User: Which surface does this 93-residue minibinder cover on its target, a single-stranded DNA-binding protein from Clostridium?

Target sequence: MNNVSLIGRITRDLELKDFNDGKGFYTKFTLAINRIQRKDSQPEADFINVLVWNTLAETMCKYLGKGSQIGLTGRLCSSSYIDKDGNKKYSMEVVAEDFKFLDKKKEIV

Starting binder sequence: GDESKAMLANFIHNFFREYGPKESPKETAEMFKDMLLEDYEDFFEFESEEEAIEAVKEIAELIKEGYFEFDADYIPDEEGFQAFLEELLKLLQ

A model of the two together, with the target as the first chain:
């Protein structure tokens, strides 16, 4: 089983990319996820790279932007390689499967 | 900013996961090339088409040579992925 559930804020405006004469769509962004703040520490966040495909990407780009708070579910994808110094390097990203808009301040008269 | 080698490798692998089961290896590679040439400045922050092509070629070769490990939770179509990488390298030459 590979599934993650995240609540966070989008850190930059989204840009929908289309290719192959509109046959494919995607967007990429970074989600900021606040860590549980201990009383004796400064606020910290985790930054998670998110990749979104096709119809979900179109929907997210239409409704979301920098500062949007969302709930996101997806699949965790990782890779690693050994660099020229012999150090193992890792990369992780989430491929989104669904989202919910969580921003309570959006309602305008 | 600049993407790391591992980030580009992840994107190539995820692209294959999304389109590889739906298309032939050659068609998947053609789609990737189209995407790369359309988007290299905005999402990958390459400064030129040549830079983007060379980076993808380098990473594709390293993947084929076994320098990258991808997550194990998915049952990979390794034969299909290798065929996709071969076709992509042909298209970018």
């Amino acid at each position: 089983m590979n599934n993650v559930s995240l609540i966070g804020r989008i850190t930059r405006d989204l840009e929908l990319k289309d290719f192959n004469d509109g046959k494919g769509f995607y967007t990429k962004f970074t989600l900021a996820i606040n860590r549980i703040q201990r009383k004796d520490s400064q606020p910290e966040a985790d930054f998670i790279n998110v990749l979104v495909w096709n119809t979900l990407a179109e929907t997210m780009c239409k409704y979301l932007g920098k500062g949007s708070q969302i709930g996101l579910t997806g699949r965790l994808c990782s890779s690693s390689y050994i660099d020229k110094d012999g150090n193992k390097k890792y990369s992780m990203e989430v491929v989104a499967e669904d989202f919910k808009f969580l921003d309570k301040k959006k309602e305008i008269v | 900013g600049d993407e790391s080698k591992a980030m580009l490798a992840n994107f190539i692998h995820n692209f294959f996961r999304e389109y590889g089961p739906k298309e032939s290896p050659k068609e998947t590679a053609e789609m990737f090339k189209d995407m790369l040439l359309e988007d290299y400045e905005d999402f990958f922050e390459f400064e030129s088409e040549e830079e983007a092509i060379e980076a993808v070629k380098e990473i594709a070769e390293l993947i084929k040579e076994g320098y990258f490990e991808f997550d194990a939770d998915y049952i990979p179509d390794e034969e299909g992925f290798q065929a996709f990488l071969e076709e992509l390298l042909k298209l970018l030459q």

Expert: It covers a face made mostly of strands. Its first two helices lie over the target's aromatic F19, Y26 and W53, while the first helix and a later loop meet the stretch from target C77 to Y81. Nothing here comes from an assay: structures and binding effects alike are a model's predictions. Each change is made in the binder and compared with the baseline, the best design so far.

User: Binder N10, in the first helix, rests on target S78 and hydrogen-bonds to S79 and the backbone of S91. Would N10->Y be worth keeping?

Expert: No, predicted binding declines. The model finds no reliable placement for the tyrosine, so its contacts are uncertain. The ring may be too large for the site.

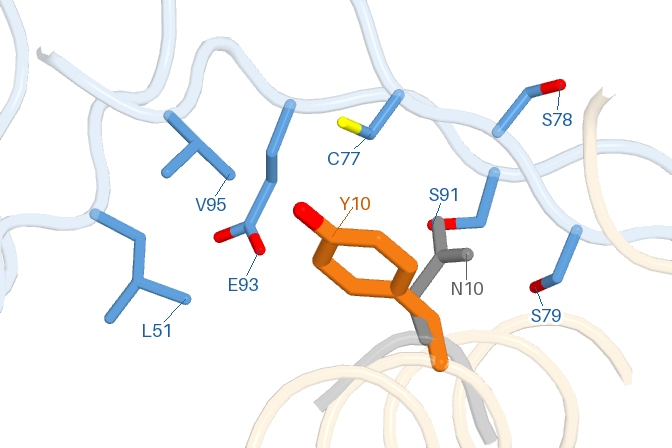
N10->Y near target C77, S78, S79 and S91, with the old side chain gray, the new one orange and target residues blue. Throughout, dashed lines are the polar contacts of just the one model drawn; the text goes by what most predictions agree on, which may be fewer bonds.

User: Does N10->L, at the same position, enhance binding?

Expert: Yes, it is predicted to, and it becomes the baseline. Leucine lies against target C77, S78, S79, M92 and E93. Its compact, nonpolar side chain probably fits well enough to make up for the hydrogen bonds it cannot form.

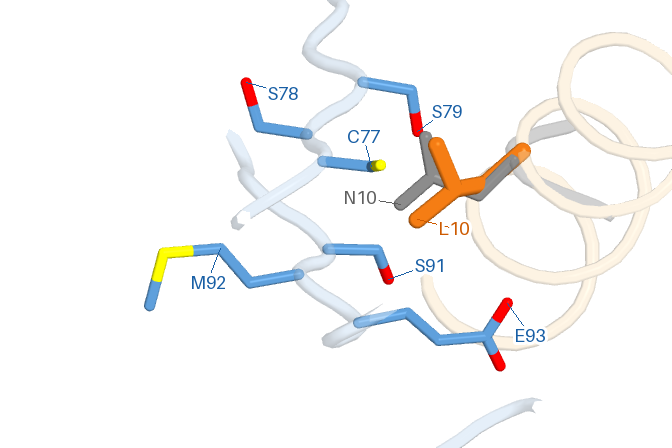
N10->L with target C77, S78, S79, M92 and E93.

User: Further along that helix, binder R17 sits close to another positive charge, target R75. Could R17->Q weaken the interaction?

Expert: Unlikely; predicted binding stays similar, and the baseline stands. Glutamine only grazes R75, and binder E38 loses contact with target F19. The repulsion between the arginines may cost little to begin with.

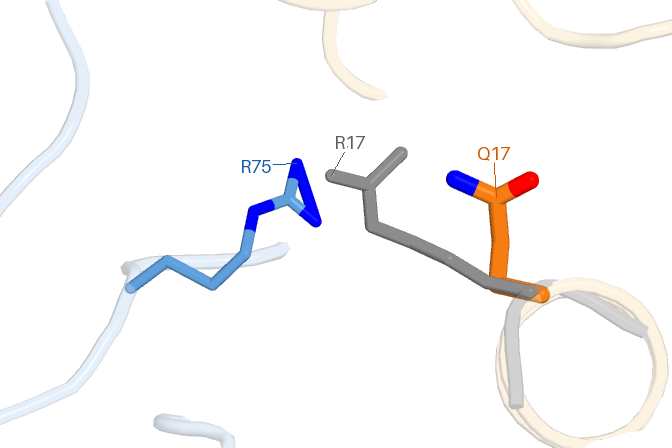
R17->Q beside target R75.

User: Binder L10 now touches target C77 through S79, plus M92 and E93. If L10->F were adopted, would it help?

Expert: No, binding is expected to decline. The ring reaches target L51 and V95 but leaves S78, S79 and M92. Binder N14 loses its contact with target C77 and its hydrogen bond to E93, which suggests that the ring crowds its neighbor.

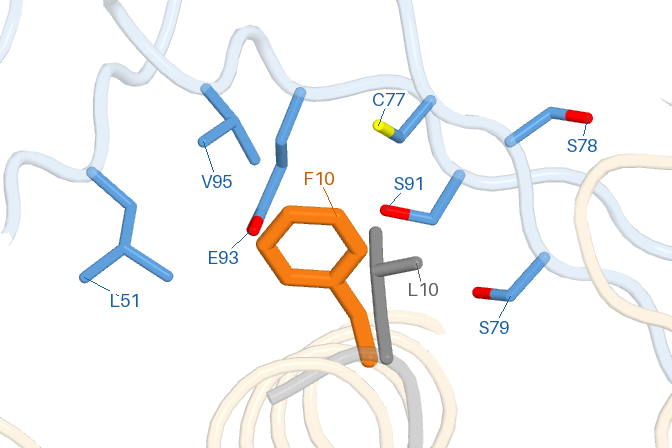
L10->F with target L51, C77, E93 and V95.

User: Binder E18, in the first helix, lies on target W53 and hydrogen-bonds to N54. Does E18->F enhance binding?

Expert: No, it reduces predicted binding. Phenylalanine keeps W53 and adds target V95, but cannot bond to N54. Contacts shift elsewhere too, though the result suggests that this spot suits a polar side chain better than another ring.

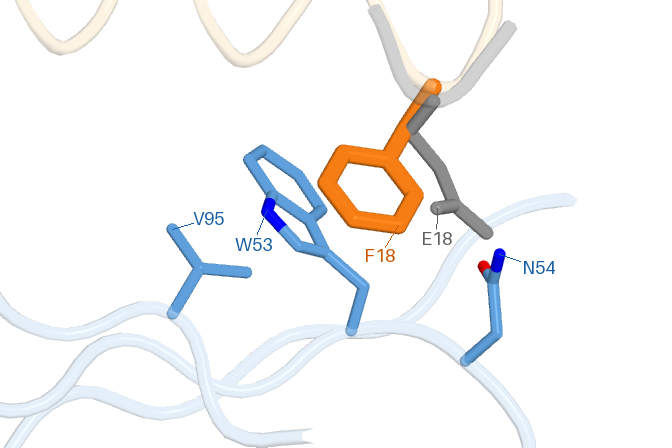
E18->F with target W53, N54 and V95.

User: Binder E3, in the loop before the first helix, hydrogen-bonds through its backbone to target S91. Could E3->D weaken the interaction?

Expert: Unlikely; the model predicts a large gain, and the baseline becomes N10->L/E3->D. Aspartate hydrogen-bonds to target Y81, nestles against Y81 and K89, and pairs backbone to backbone with Y90. Binder D2 gains hydrogen bonds to target N49 and S91, although binder E69 loses a salt bridge to target K88. Being one carbon shorter probably lets the acid reach Y81 while the backbone settles against the strand.

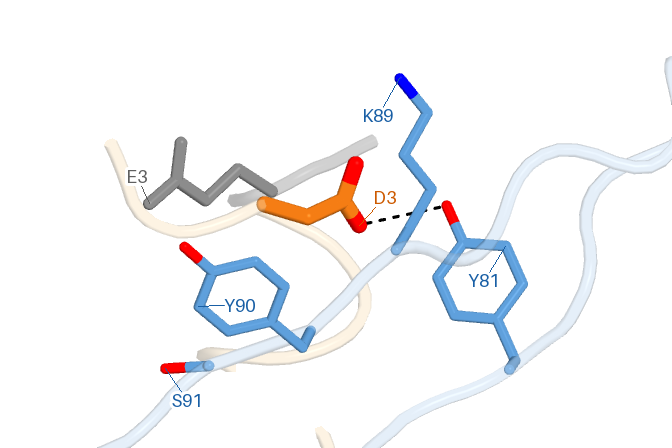
E3->D with target Y81, K89, Y90 and S91.

User: Binder A9, in the first helix, only brushes target S79. Is A9->Q a change to keep?

Expert: No, computed binding falls. Glutamine makes a hydrogen bond to S79, but binder A6 loses its backbone bond to that same serine, and binder N14 and D39 lose contacts. The longer side chain may displace a better arrangement.

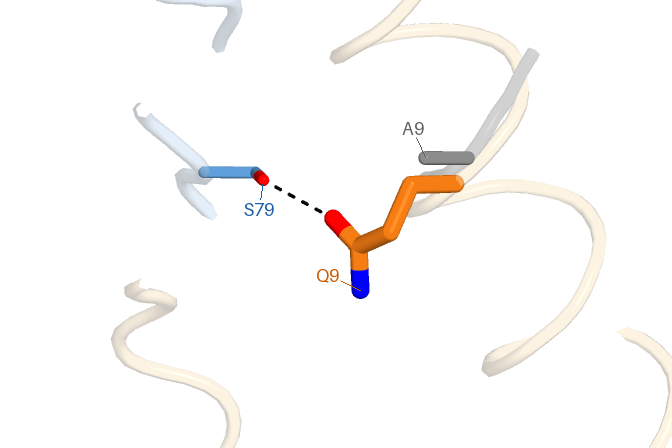
A9->Q beside target S79.

User: In the later loop, binder D71 forms a salt bridge with target R75, touches C77 and pairs backbones with S78. Does D71->S enhance binding?

Expert: No, predicted binding is essentially unaltered, so aspartate stays. Serine gives up the salt bridge, but keeps the backbone pairing and adds a hydrogen bond to the S78 backbone. Either that compensates or the charge matters little.

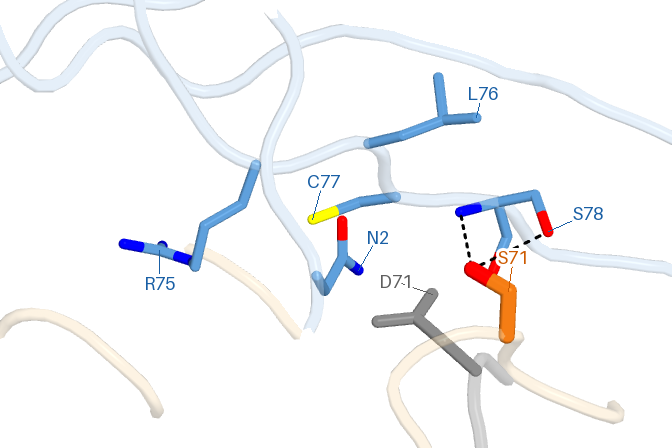
D71->S with target R75, C77 and S78.

User: Binder Y67, in the same loop, leans on target Y81. Could Y67->R weaken the interaction?

Expert: Unlikely; it is expected to stay similar, and the baseline holds. Arginine just skims target S80, Y81 and I82, so the contact between the two tyrosines seems dispensable.

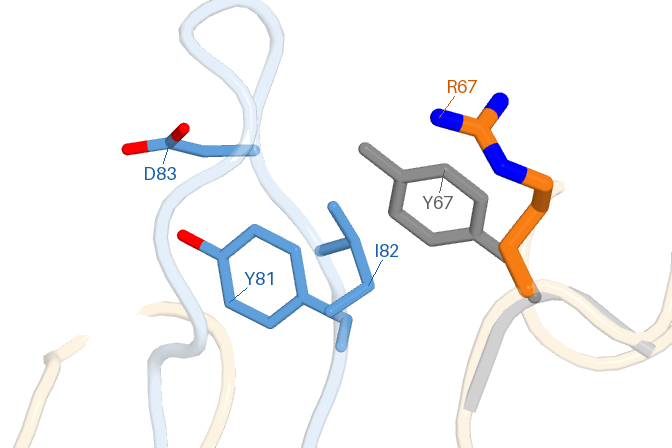
Y67->R near target Y81 and I82.

User: Binder A6, early in the first helix, bonds through its backbone to target S79 and sits against Y81, Y90 and S91. Would A6->P be worth adopting?

Expert: No, modelled binding declines. Proline keeps those contacts and adds target K89, but binder D2 loses its hold on target N49 and S91. A bulkier, more rigid residue may shift the binder's N-terminal end out of position.

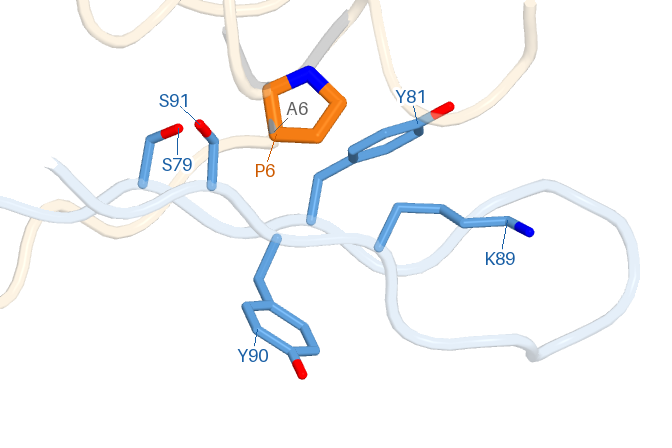
A6->P with target S79, Y81, K89, Y90 and S91.

User: In the second helix, binder F43 lies against target K17, Y26 and K28. Does F43->T enhance binding?

Expert: Yes, the prediction improves, making N10->L/E3->D/F43->T the baseline. Threonine leaves the two lysines, but still touches Y26 and now hydrogen-bonds to it. A small hydroxyl-bearing residue plausibly suits this charged edge better than a large hydrophobic ring.

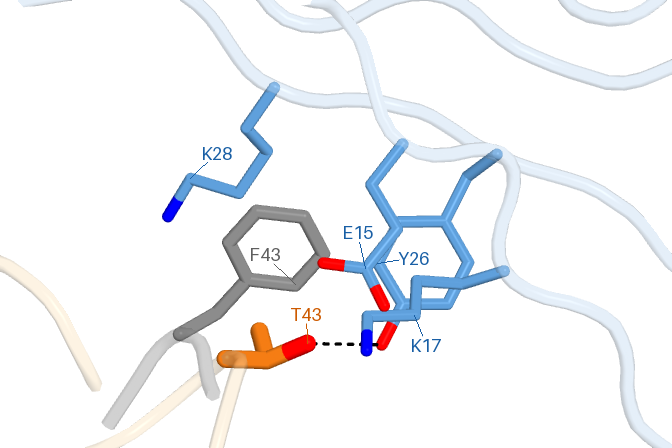
F43->T with target K17, Y26 and K28.

User: Binder Y19, in the first helix, touches target F19 and W53 and hydrogen-bonds to N54. Could Y19->F weaken the interaction?

Expert: Unlikely; predicted binding is about level, and tyrosine stays. The new ring contacts target F19, G24, W53 and N54 without the hydrogen bond. The ring, more than the hydroxyl, appears to do the work.

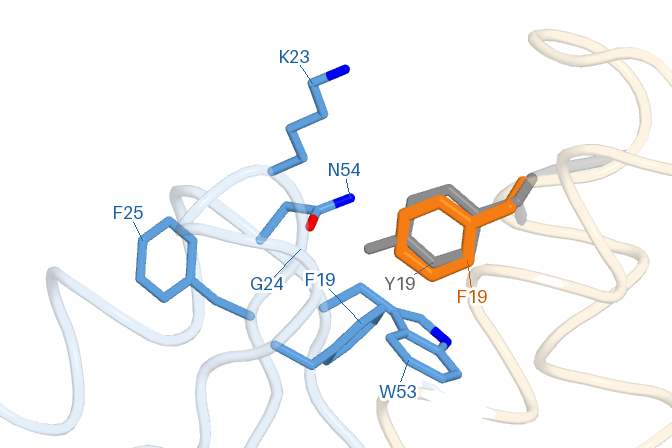
Y19->F with target F19, G24, W53 and N54.

User: Binder A72, in the later loop, has no consistent contact with the target. If A72->D were adopted, would binding benefit?

Expert: Not especially; it barely changes in the model, so the baseline remains. Aspartate forms a salt bridge with target R75, and binder D73 gains hydrogen bonds to the backbone of target M1 and N2. Such bonds may do little more than replace bonds to water.

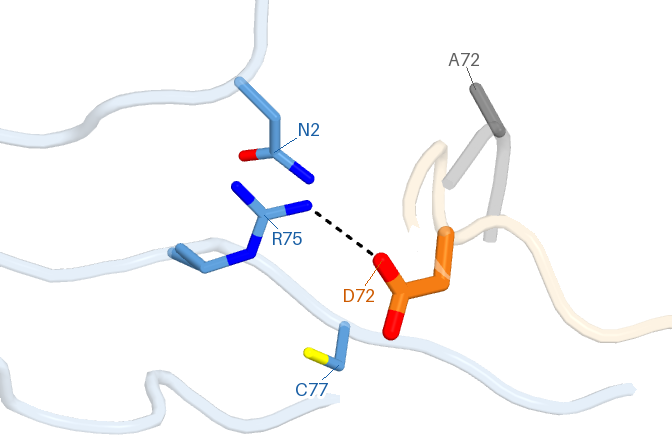
A72->D with target N2 and R75.

User: Nearby, binder E69 pairs backbones with target S80. Does E69->F enhance binding?

Expert: No, predicted binding is much the same, and the change is not carried forward. Phenylalanine keeps the pairing and adds nothing, as fits a position that works through its main chain.

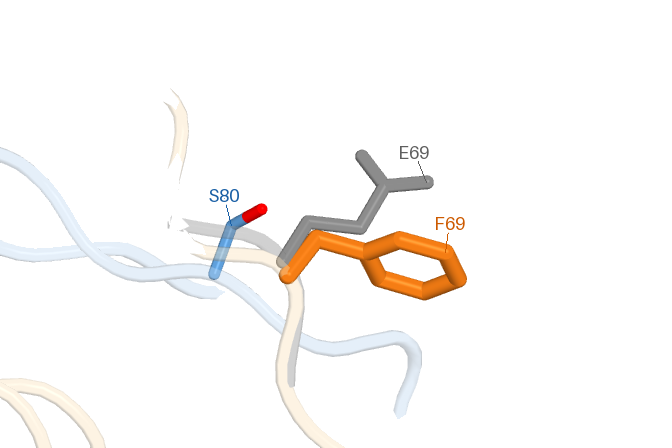
E69->F beside target S80.

User: Back at binder A6, which meets target S79, Y81, Y90 and S91, could A6->R weaken the interaction?

Expert: Yes, the model suggests it does. Arginine adds contact with target K89 and a hydrogen bond to S91. However, binder D3 loses its bond to target Y81, gaining one to S91, and binder D2 loses its bond to target N49. As with proline, a larger residue seems to disturb its neighbors.

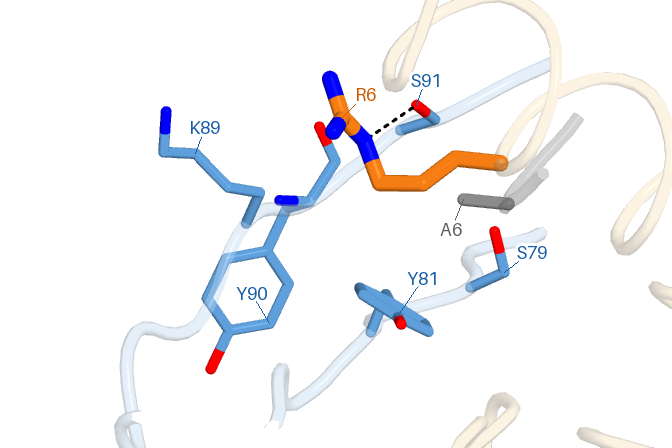
A6->R with target S79, Y81, K89, Y90 and S91.

User: Binder D2, in the opening loop, hydrogen-bonds to target N49 and S91. Would D2->P be worth keeping?

Expert: Not especially; expected binding hardly moves, and aspartate stays. Proline touches S91 but makes neither bond. Those bonds therefore look optional, and their loss alone is unlikely to explain the results at binder position 6.

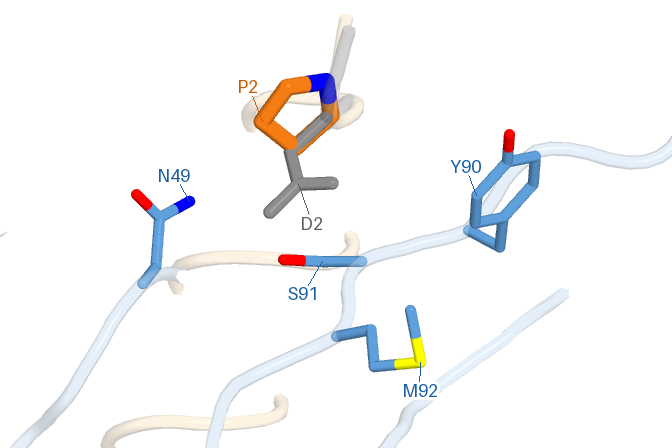
D2->P with target N49 and S91.

User: In this baseline, binder L10 contacts target C77 through S79 and S91 through E93. Does restoring asparagine with L10->N enhance binding?

Expert: No, predicted binding is about the same, and leucine stays. Asparagine touches S78 and S79 and hydrogen-bonds to the C77 backbone. Leucine's earlier advantage does not show alongside D3 and T43 in the binder, and the contacts do not make clear why. The two residues are similar in size, which may matter more than polarity.

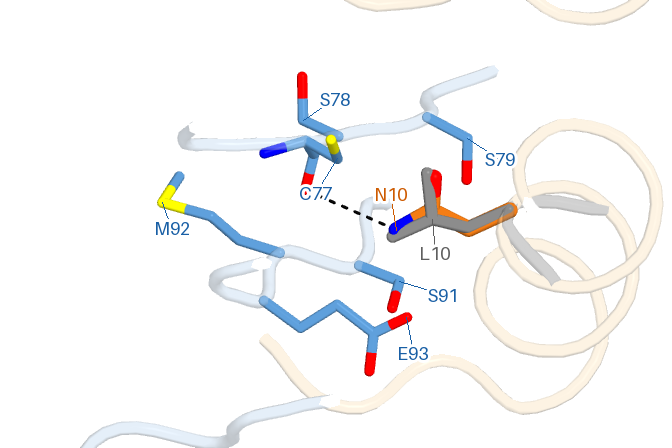
L10->N with target C77, S78 and S79.

User: With binder L10 in that same setting, could L10->F weaken the interaction?

Expert: Yes, it is again predicted to. The ring touches target C77, S78 and E93 but loses S79, S91 and M92, and binder N14 once more loses its bond to E93. Together with the tyrosine result, this points to a site too tight for aromatic rings.

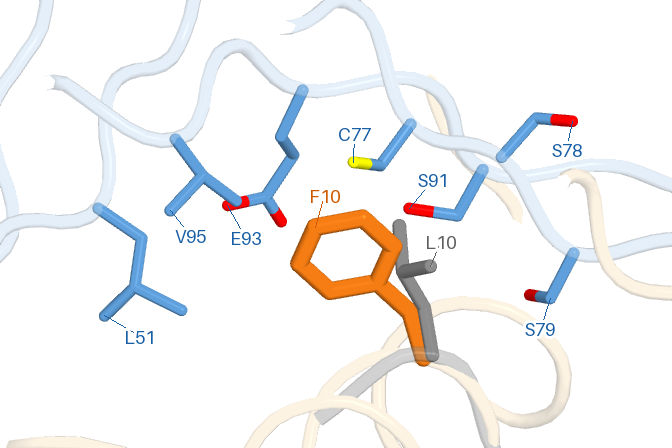
L10->F with target C77, S78, S79 and E93.

User: Binder D3 hydrogen-bonds to target Y81, touches K89 and pairs backbones with Y90. Would going back with D3->E be worthwhile?

Expert: No, predicted binding declines. Glutamate trades those contacts for a backbone bond to target S91, and binder K5 loses contact with Y81. The charge is identical, so side-chain length is the likely cause, in agreement with the forward change.

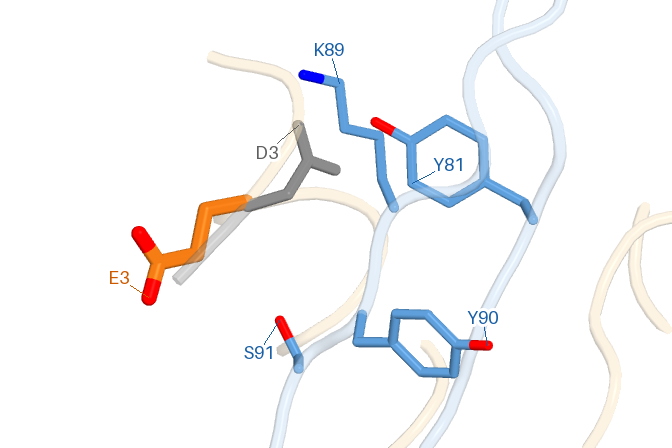
D3->E with target Y81, K89, Y90 and S91.

User: Which design comes out best, and what does this target want from a binder?

Expert: The best is E3->D/N10->L/F43->T, predicted to bind far better than the start, with a confidently modelled interface.

Final binder sequence: GDDSKAMLALFIHNFFREYGPKESPKETAEMFKDMLLEDYEDTFEFESEEEAIEAVKEIAELIKEGYFEFDADYIPDEEGFQAFLEELLKLLQ

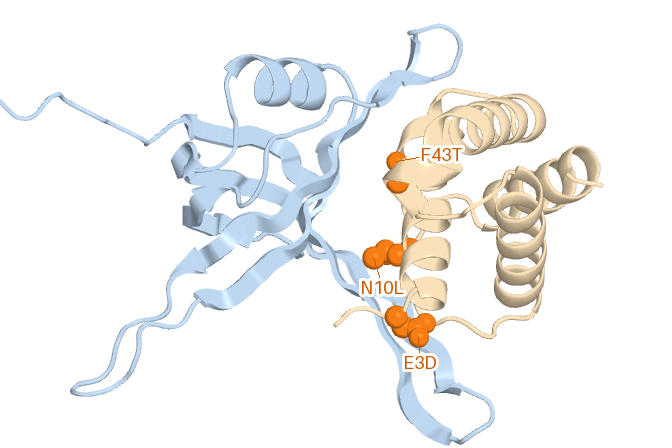
The final complex, with the target pale blue, the binder pale orange and the side chains that differ from the start as orange spheres.

The predictions favor a short acid at binder position 3, where aspartate engages target Y81 and the Y90 backbone and gives the largest gain. They favor alanine at binder positions 6 and 9, a medium-sized leucine or asparagine at 10, and threonine at 43 to bond with target Y26.

Binder F11, F15, Y19, M31 and M35 cover the target's aromatic patch of F19, Y26 and W53. Of these, only position 19 is varied, and either tyrosine or phenylalanine serves. Binder N14 and E18 add hydrogen bonds to target E93 and N54. The loop at binder 69 to 71 holds target S78 and S80 by backbone bonds and tolerates the side chains tried.

The predictions argue against rings at binder positions 10 and 18, larger residues at 6 and 9, and glutamate at 3. Adjusting charges around target R75 brings no predicted gain, and an extra contact is a poor trade when it unseats those beside it.